Side-chain changes in a minibinder against a cyanobacterial CopG domain protein

An arginine near the target's N-terminus stands out at this site, offering a charged tip and a long aliphatic stem among largely hydrophobic neighbours. The target is a ribbon-helix-helix CopG domain-containing protein from Cyanobacteriota, and the sequence used may be a single domain of it.

Target: MNTITIAISDERLHKLQKVAADLNVSIEDLLLISLDNLLAQREVSPPNISKNAELDPEIVDKFYALAKQWENEVAGMSSTAQMSQHPYYQEIISMGTKIVPLLLSELKKNPLYWLAALSAITGENPIKPEQRGRVKQMASAWIEWGRNQGYAIE

Starting binder: SMGMRILRALAEKLNRKTEQALEEIRKYDRGEASEADVAERVYEFLDALIEYYEFRGALRRAN

Structure prediction before any mutation:
Amino acid sequence: MNTITIAISDERLHKLQKVAADLNVSIEDLLLISLDNLLAQREVSPPNISKNAELDPEIVDKFYALAKQWENEVAGMSSTAQMSQHPYYQEIISMGTKIVPLLLSELKKNPLYWLAALSAITGENPIKPEQRGRVKQMASAWIEWGRNQGYAIE
Amino acid sequence: SMGMRILRALAEKLNRKTEQALEEIRKYDRGEASEADVAERVYEFLDALIEYYEFRGALRRAN
Repeated sequence: MNTITIAISDERLHKLQKVAADLNVSIEDLLLISLDNLLAQREVSPPNISKNAELDPEIVDKFYALAKQWENEVAGMSSTAQMSQHPYYQEIISMGTKIVPLLLSELKKNPLYWLAALSAITGENPIKPEQRGRVKQMASAWIEWGRNQGYAIE
Repeated sequence: SMGMRILRALAEKLNRKTEQALEEIRKYDRGEASEADVAERVYEFLDALIEYYEFRGALRRAN
């Protein structure tokens, strides 16, 4: 049996200690929980022939990291126009058309946040004049547009 | 909620980094990877683990 020794920075160790304390477990148990969960789970993704099949896990990770940072930064703002001008939101927009399926999926679940990003990325305007100001109707217009483009939106 | 979707994405990332670290350890045991290769995957795993539990804790305190 071979042993691997890995040096951990003081910063990483401190963060691990705090996480373990919050959960009332040892650092060893914390690491074993993650390993045991993986060994107990198997995940088989079926082939996806929609545009969603092109989602790179790294792109998904980046989107949700930016969304987390953005949401934290805009929590005190009262205007969606002001919220969409935040640099993290602009960075999400800069990710381009590859995140359109993510935005459409998130729009269905939270219709308030992603209308501006979809408009900026796609250059489209599927919202009819009578739908303006009606958040759920505006989201539905985008979702219908997405389905017409070949996106799988559940 | 956005918080729960972020948490799910962090959990999925953690699972991928854990699997990648375990695979690198198996490669190391076969002589197909270096100790430095394993260390890099372990750092990615530790960072994903910290991120997941920090966010989960913050989300639970907000509720």

The binder has 63 residues and meets the target with two helices. Each step alters the current lead, meaning the best design so far. All structures and effects come from computation, and none has been confirmed by experiment.

Step 1. D47E is expected to weaken binding. In the binder's second helix, D47 forms a salt bridge with target R12. Glutamate keeps the charge but is one methylene longer, and the variant cannot be placed reliably on the target. The pairing may depend on reach as well as charge.

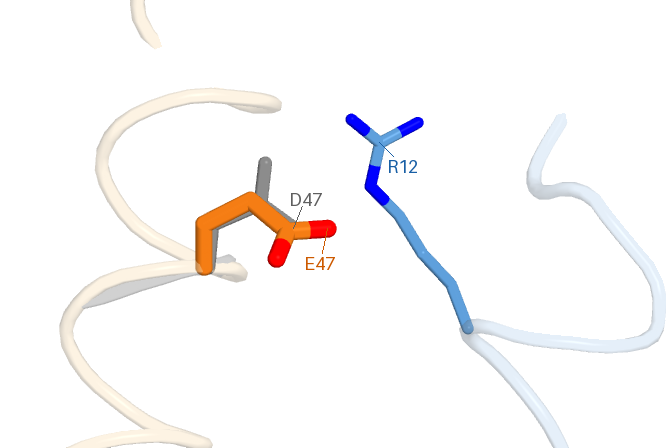
D47E is overlaid on the earlier pose beside target R12, with the old side chain gray, the new one orange and target residues blue. Here and below, any dashes link polar atoms that lie close in one sampled model; a bond that most other predictions lack is treated as absent in the text.

Step 2. Against the current lead, Y53T is predicted to give a much poorer binder. The second-helix tyrosine rests on target V19, L23 and L30. The modelled placement becomes uncertain with threonine, which is probably too short to cover this hydrophobic patch.

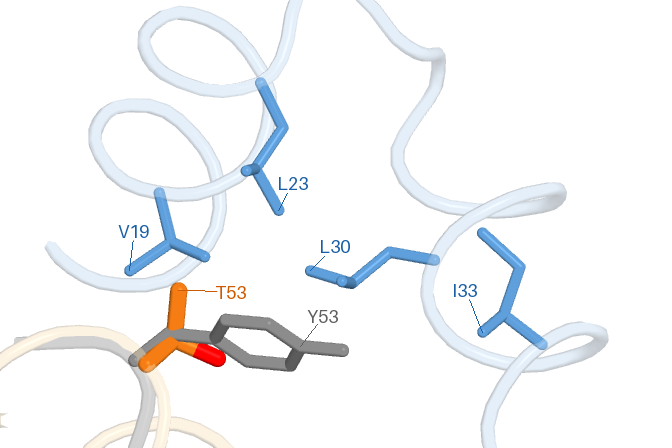
Y53T is shown with target V19, L23, L30 and I33.

Step 3. The variant carrying L14V and Y43M is computed to be the weaker binder. Binder L14, in the first helix, only grazes target S34. Binder Y43, in the second, lies against target I6 and R12 and hydrogen-bonds to the A7 backbone. Methionine lacks both ring and hydroxyl, making it the likelier cause, but the changes come together and no dependable pose emerges.

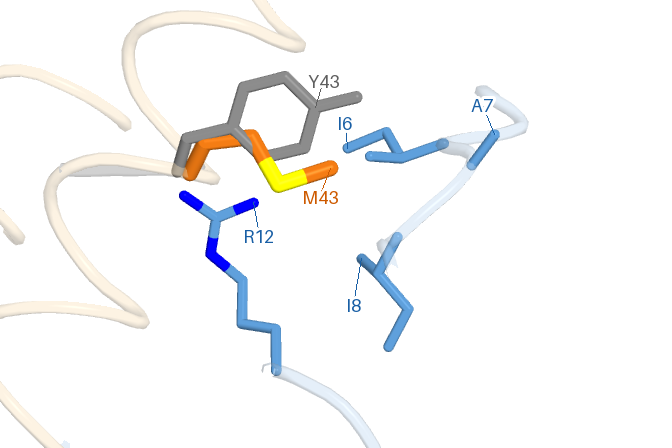
Y43M is shown with target I6, A7, I8 and R12.

Step 4. In the model, L22M seems inconsequential for binding. Either side chain reaches from the first helix to target L35, suggesting some latitude in hydrophobic shape. A hydrogen bond appears between binder N15 and target Q41, without evident benefit. The current lead keeps leucine.

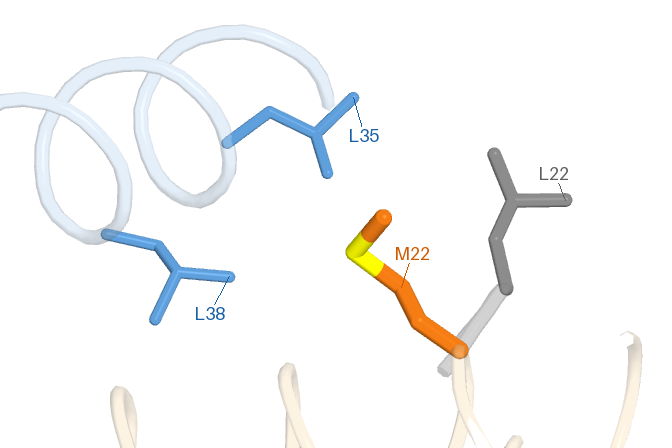
L22M is shown with target L35 and L38.

Step 5. A9H and L49I together are expected to improve binding. In the first helix, A9 touches only target Y64, whereas histidine also reaches V60 and D61 and hydrogen-bonds to the latter. In the second, isoleucine keeps the leucine's contact with target L30 and adds L31. Both plausibly fill the interface better, although their shares cannot be separated. This variant becomes the current lead.

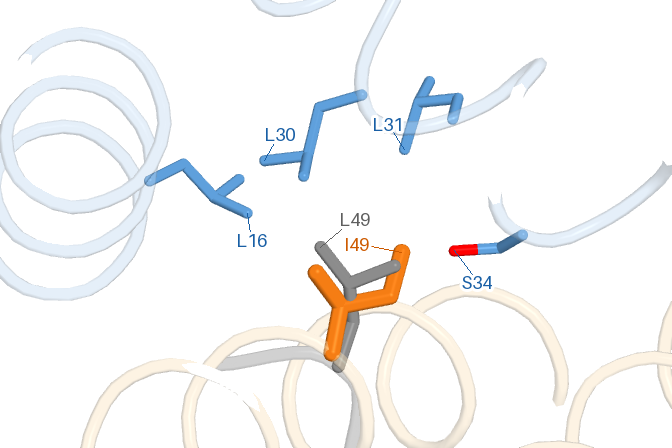
L49I is shown with target L16, L30, L31 and S34.

Step 6. M2L, E19A and R26A, all in the first helix, are predicted to yield a better binder. Binder L2 retains the methionine's contacts with target E71 and Y113 but loses W114. Binder A19 stays against target L38 while giving up the glutamate's salt bridge to R42. Binder position 26 has no persistent partner before or after. These contacts do not explain the gain, though alanine's preference for helices may contribute. All three changes are carried forward.

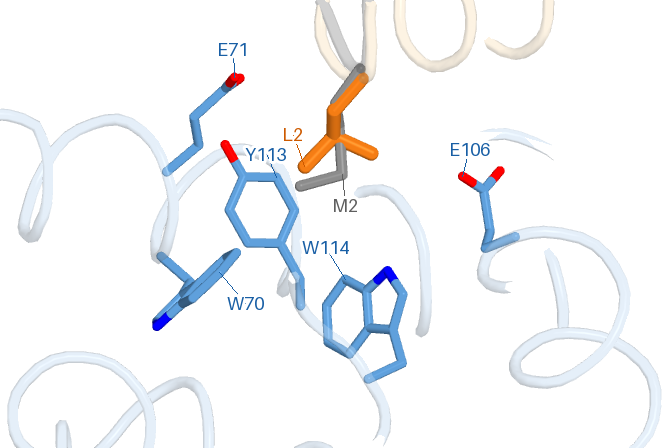
M2L is shown with target W70, E71, E106, Y113 and W114.

Step 7. The R8E variant is modelled as the stronger binder. Neither side chain at this first-helix position holds a contact with the target, but binder L2 now meets target W114. The effect is presumably indirect, perhaps through overall charge or the seating of the helix. R8E joins the current lead.

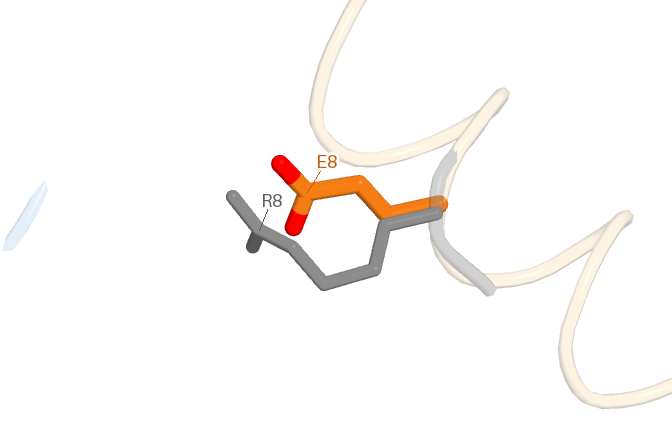
R8E is shown with no target residue near enough to draw.

Step 8. L2F appears to make little difference to predicted binding. In the current lead, binder L2 sits against target W70, E71, Y113 and W114. Phenylalanine exchanges W70 for A67 and keeps the rest. This aromatic-rich surface seems to accept either hydrophobic side chain, and leucine remains.

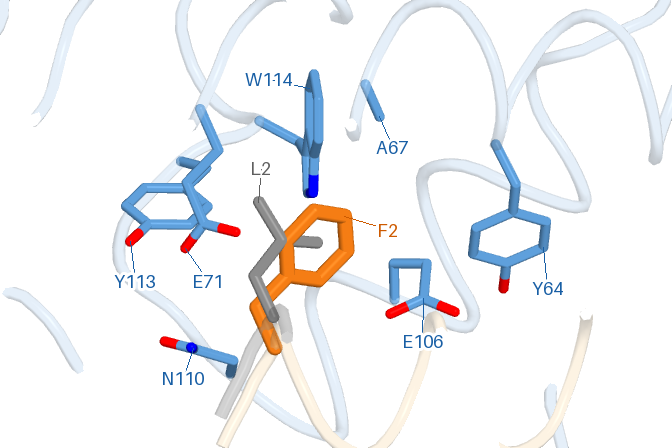
L2F is shown with target residues including A67, E71, Y113 and W114.

Step 9. F45M with I49L is expected to reduce affinity. In the second helix, F45 covers target L31 and S34, whereas methionine scarcely reaches L31. Restoring leucine at binder position 49 keeps target L30 but drops L31. Binder T18 and L22 also leave target L35, although binder N15 gains target L38. Since both changes withdraw from target L31, thinner packing there is a reasonable explanation.

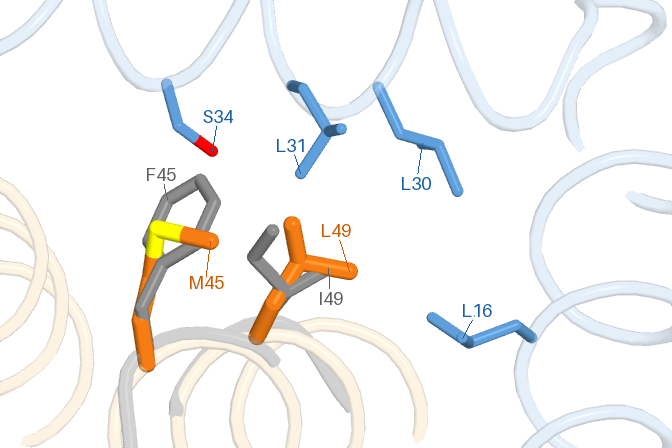
I49L and F45M are shown with target L16, L30, L31 and S34.

Step 10. Relative to the current lead, L14F and Y43F are predicted to leave the binder far poorer. Binder F14 presses on target S34, which leucine only brushed. Binder F43 keeps target I6, A7 and R12 and adds I8, but has no hydroxyl to bond with the A7 backbone. Binder T18 and A19 lose target L35 and L38, respectively. The missing bond, crowding from the larger F14, or both could be responsible.

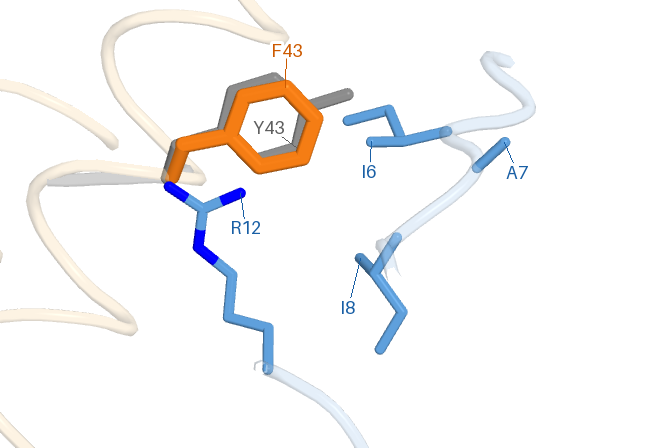
Y43F is shown with target I6, A7, I8 and R12.

Step 11. The variant combining V42A, L46N and F55V is computed to bind much more weakly. Along the binder's second helix, V42 meets target I6, L46 meets target I8, R12 and L16, and F55 lies against target K68. Two changes shrink side chains, and asparagine brings a polar amide to a mostly nonpolar surface. The loss of hydrophobic packing probably matters, but without a trustworthy pose the details remain uncertain.

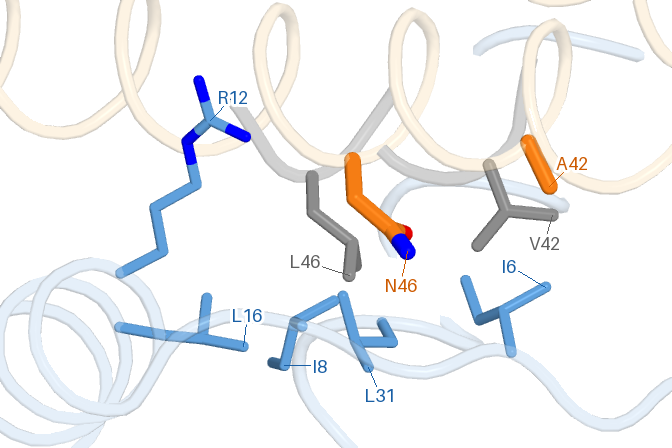
L46N and V42A are shown with target I6, I8, R12, L16 and L31.

Step 12. I6M with L14V seems strongly unfavorable to predicted binding. In the first helix, binder I6 rests on target K68, whereas methionine meets target Y64 and A65. Binder V14 loses the leucine's marginal contact with target S34. Binder L46 gains target L31, but three binder-to-target interactions disappear: L2 with W70, the H9 hydrogen bond to D61, and the E51 salt bridge to K68. Methionine may unsettle this region, although L14V could contribute.

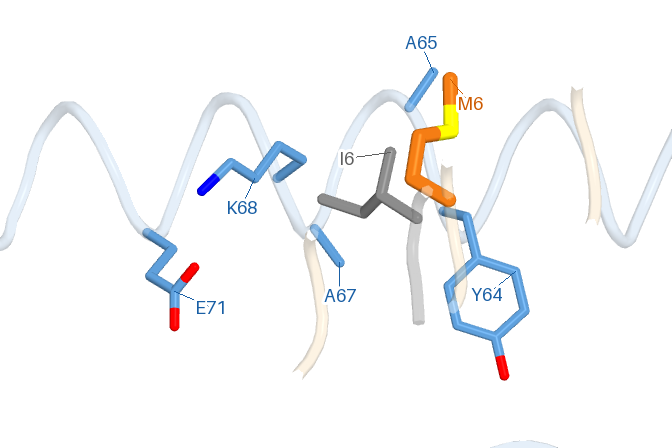
I6M is shown with target Y64, A65, A67, K68 and E71.

Step 13. E35L, F45Y and Y53Q, all in the second helix, are expected to weaken binding greatly. Binder E35 makes only glancing contact with target T3. F45Y adds a hydroxyl near target L31 and S34, and Y53Q removes the ring covering target V19, L23 and L30. No reliable arrangement is found. Step 2 makes the loss of that ring a plausible cause, without clearing the other changes.

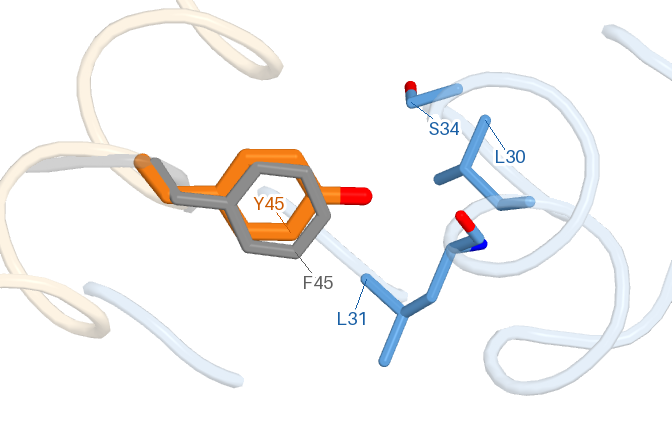
F45Y is overlaid on the earlier pose beside target L30, L31 and S34.

Step 14. R5W, H9V and K13V are predicted to produce a markedly poorer binder. In the current lead's first helix, R5 forms a salt bridge with target E106, despite lying near the positive K109. Binder H9 hydrogen-bonds to target D61, which binder K13 also touches. None of the replacements holds a contact, and the binder shifts, with its L2 leaving target W70 and W114 and its E51 losing target K68. Hydrophobic side chains appear ill suited to these acidic partners.

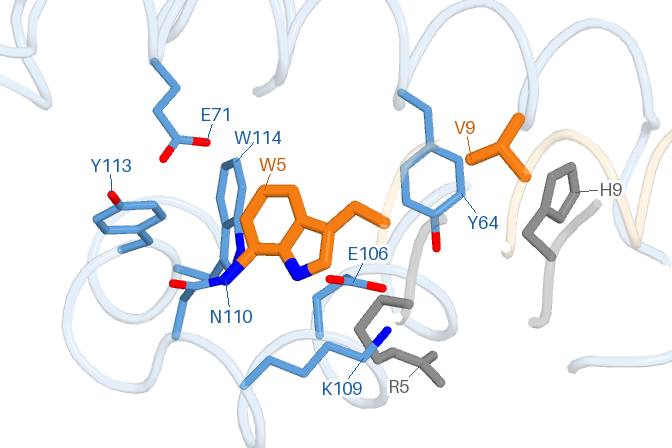
R5W and H9V are shown with target residues including Y64, E71, E106 and K109.

Step 15. The D29M variant is modelled as neither appreciably stronger nor weaker. The aspartate, late in the first helix, just skims target N2, and methionine finds no lasting partner. The position appears peripheral, and the current lead stands.

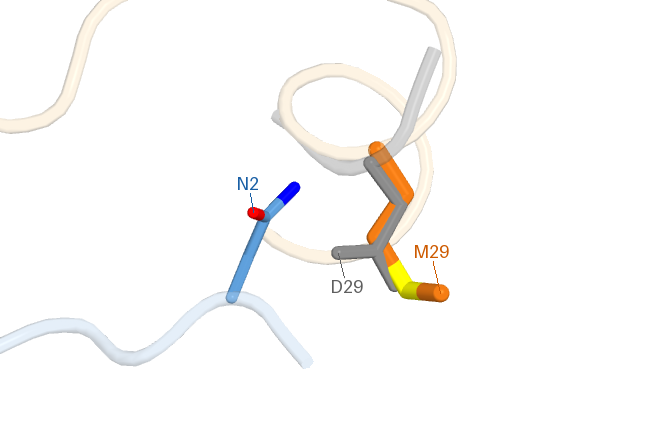
D29M is shown with target N2.

Step 16. Taken together, L2I, Y43F and F55E seem unfavorable to computed binding. Binder I2 keeps target E71, Y113 and W114 but loses W70, and binder F43 again lacks the bond to the target A7 backbone. Binder E55 trades the phenylalanine's packing on target K68 for a position near the like-charged target E71. The salt bridge from binder E51 to target K68 also goes. Repulsion and lost contacts may each play a part.

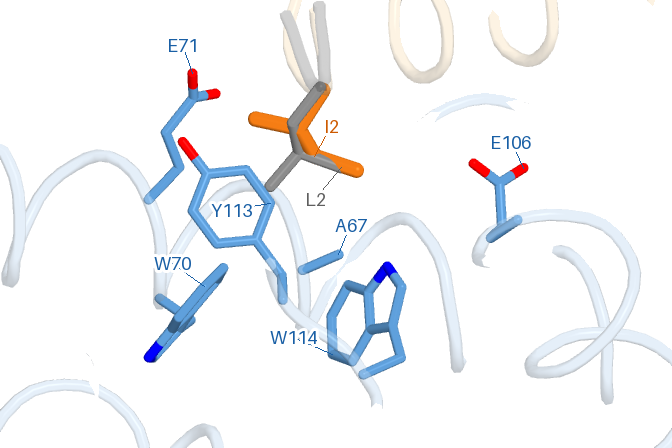
L2I is shown with target A67, W70, E71, E106, Y113 and W114.

The best design overall is the lead from step 7, carrying M2L, R8E, A9H, E19A, R26A and L49I. It has a confidently modelled interface and is predicted to bind far better than the starting design.

Final binder: SLGMRILEHLAEKLNRKTAQALEEIAKYDRGEASEADVAERVYEFLDAIIEYYEFRGALRRAN

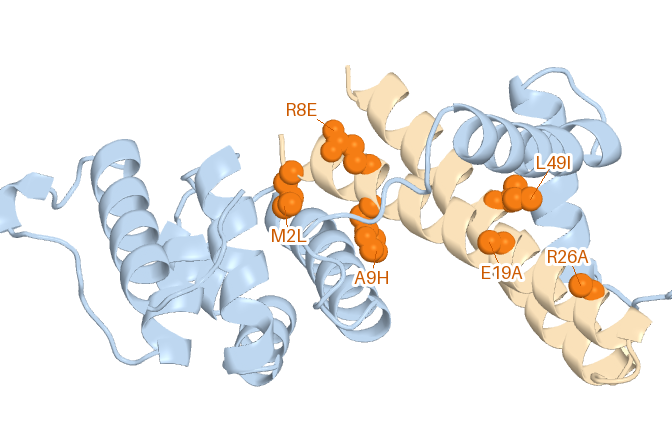
The final complex shows the target in pale blue and the binder in pale orange, with side chains that differ from the start as orange spheres.

On the binder's second helix, the predictions favor broad hydrophobic coverage: Y53 over target V19, L23 and L30, F45 and I49 around target L31, V42 and L46 against target I6, I8 and L16, and F55 on target K68. They also favor a short acid, D47, facing target R12, and a tyrosine at binder position 43 to bond with the target A7 backbone. Of these preferences, only D47 and Y53 rest on single changes.

On the first helix, the favored pattern is leucine or phenylalanine at binder position 2 against target Y113 and W114, isoleucine at 6 against target K68, and leucine or methionine at 22 against target L35. Binder R5, H9 and K13 supply polar partners for target E106 and D61, while glutamate outperforms arginine at binder position 8 without a direct contact. The predictions argue against lengthening the acid at binder position 47, replacing the second helix's aromatic rings with smaller or polar groups, and facing the target's acidic residues with hydrophobic or like-charged side chains.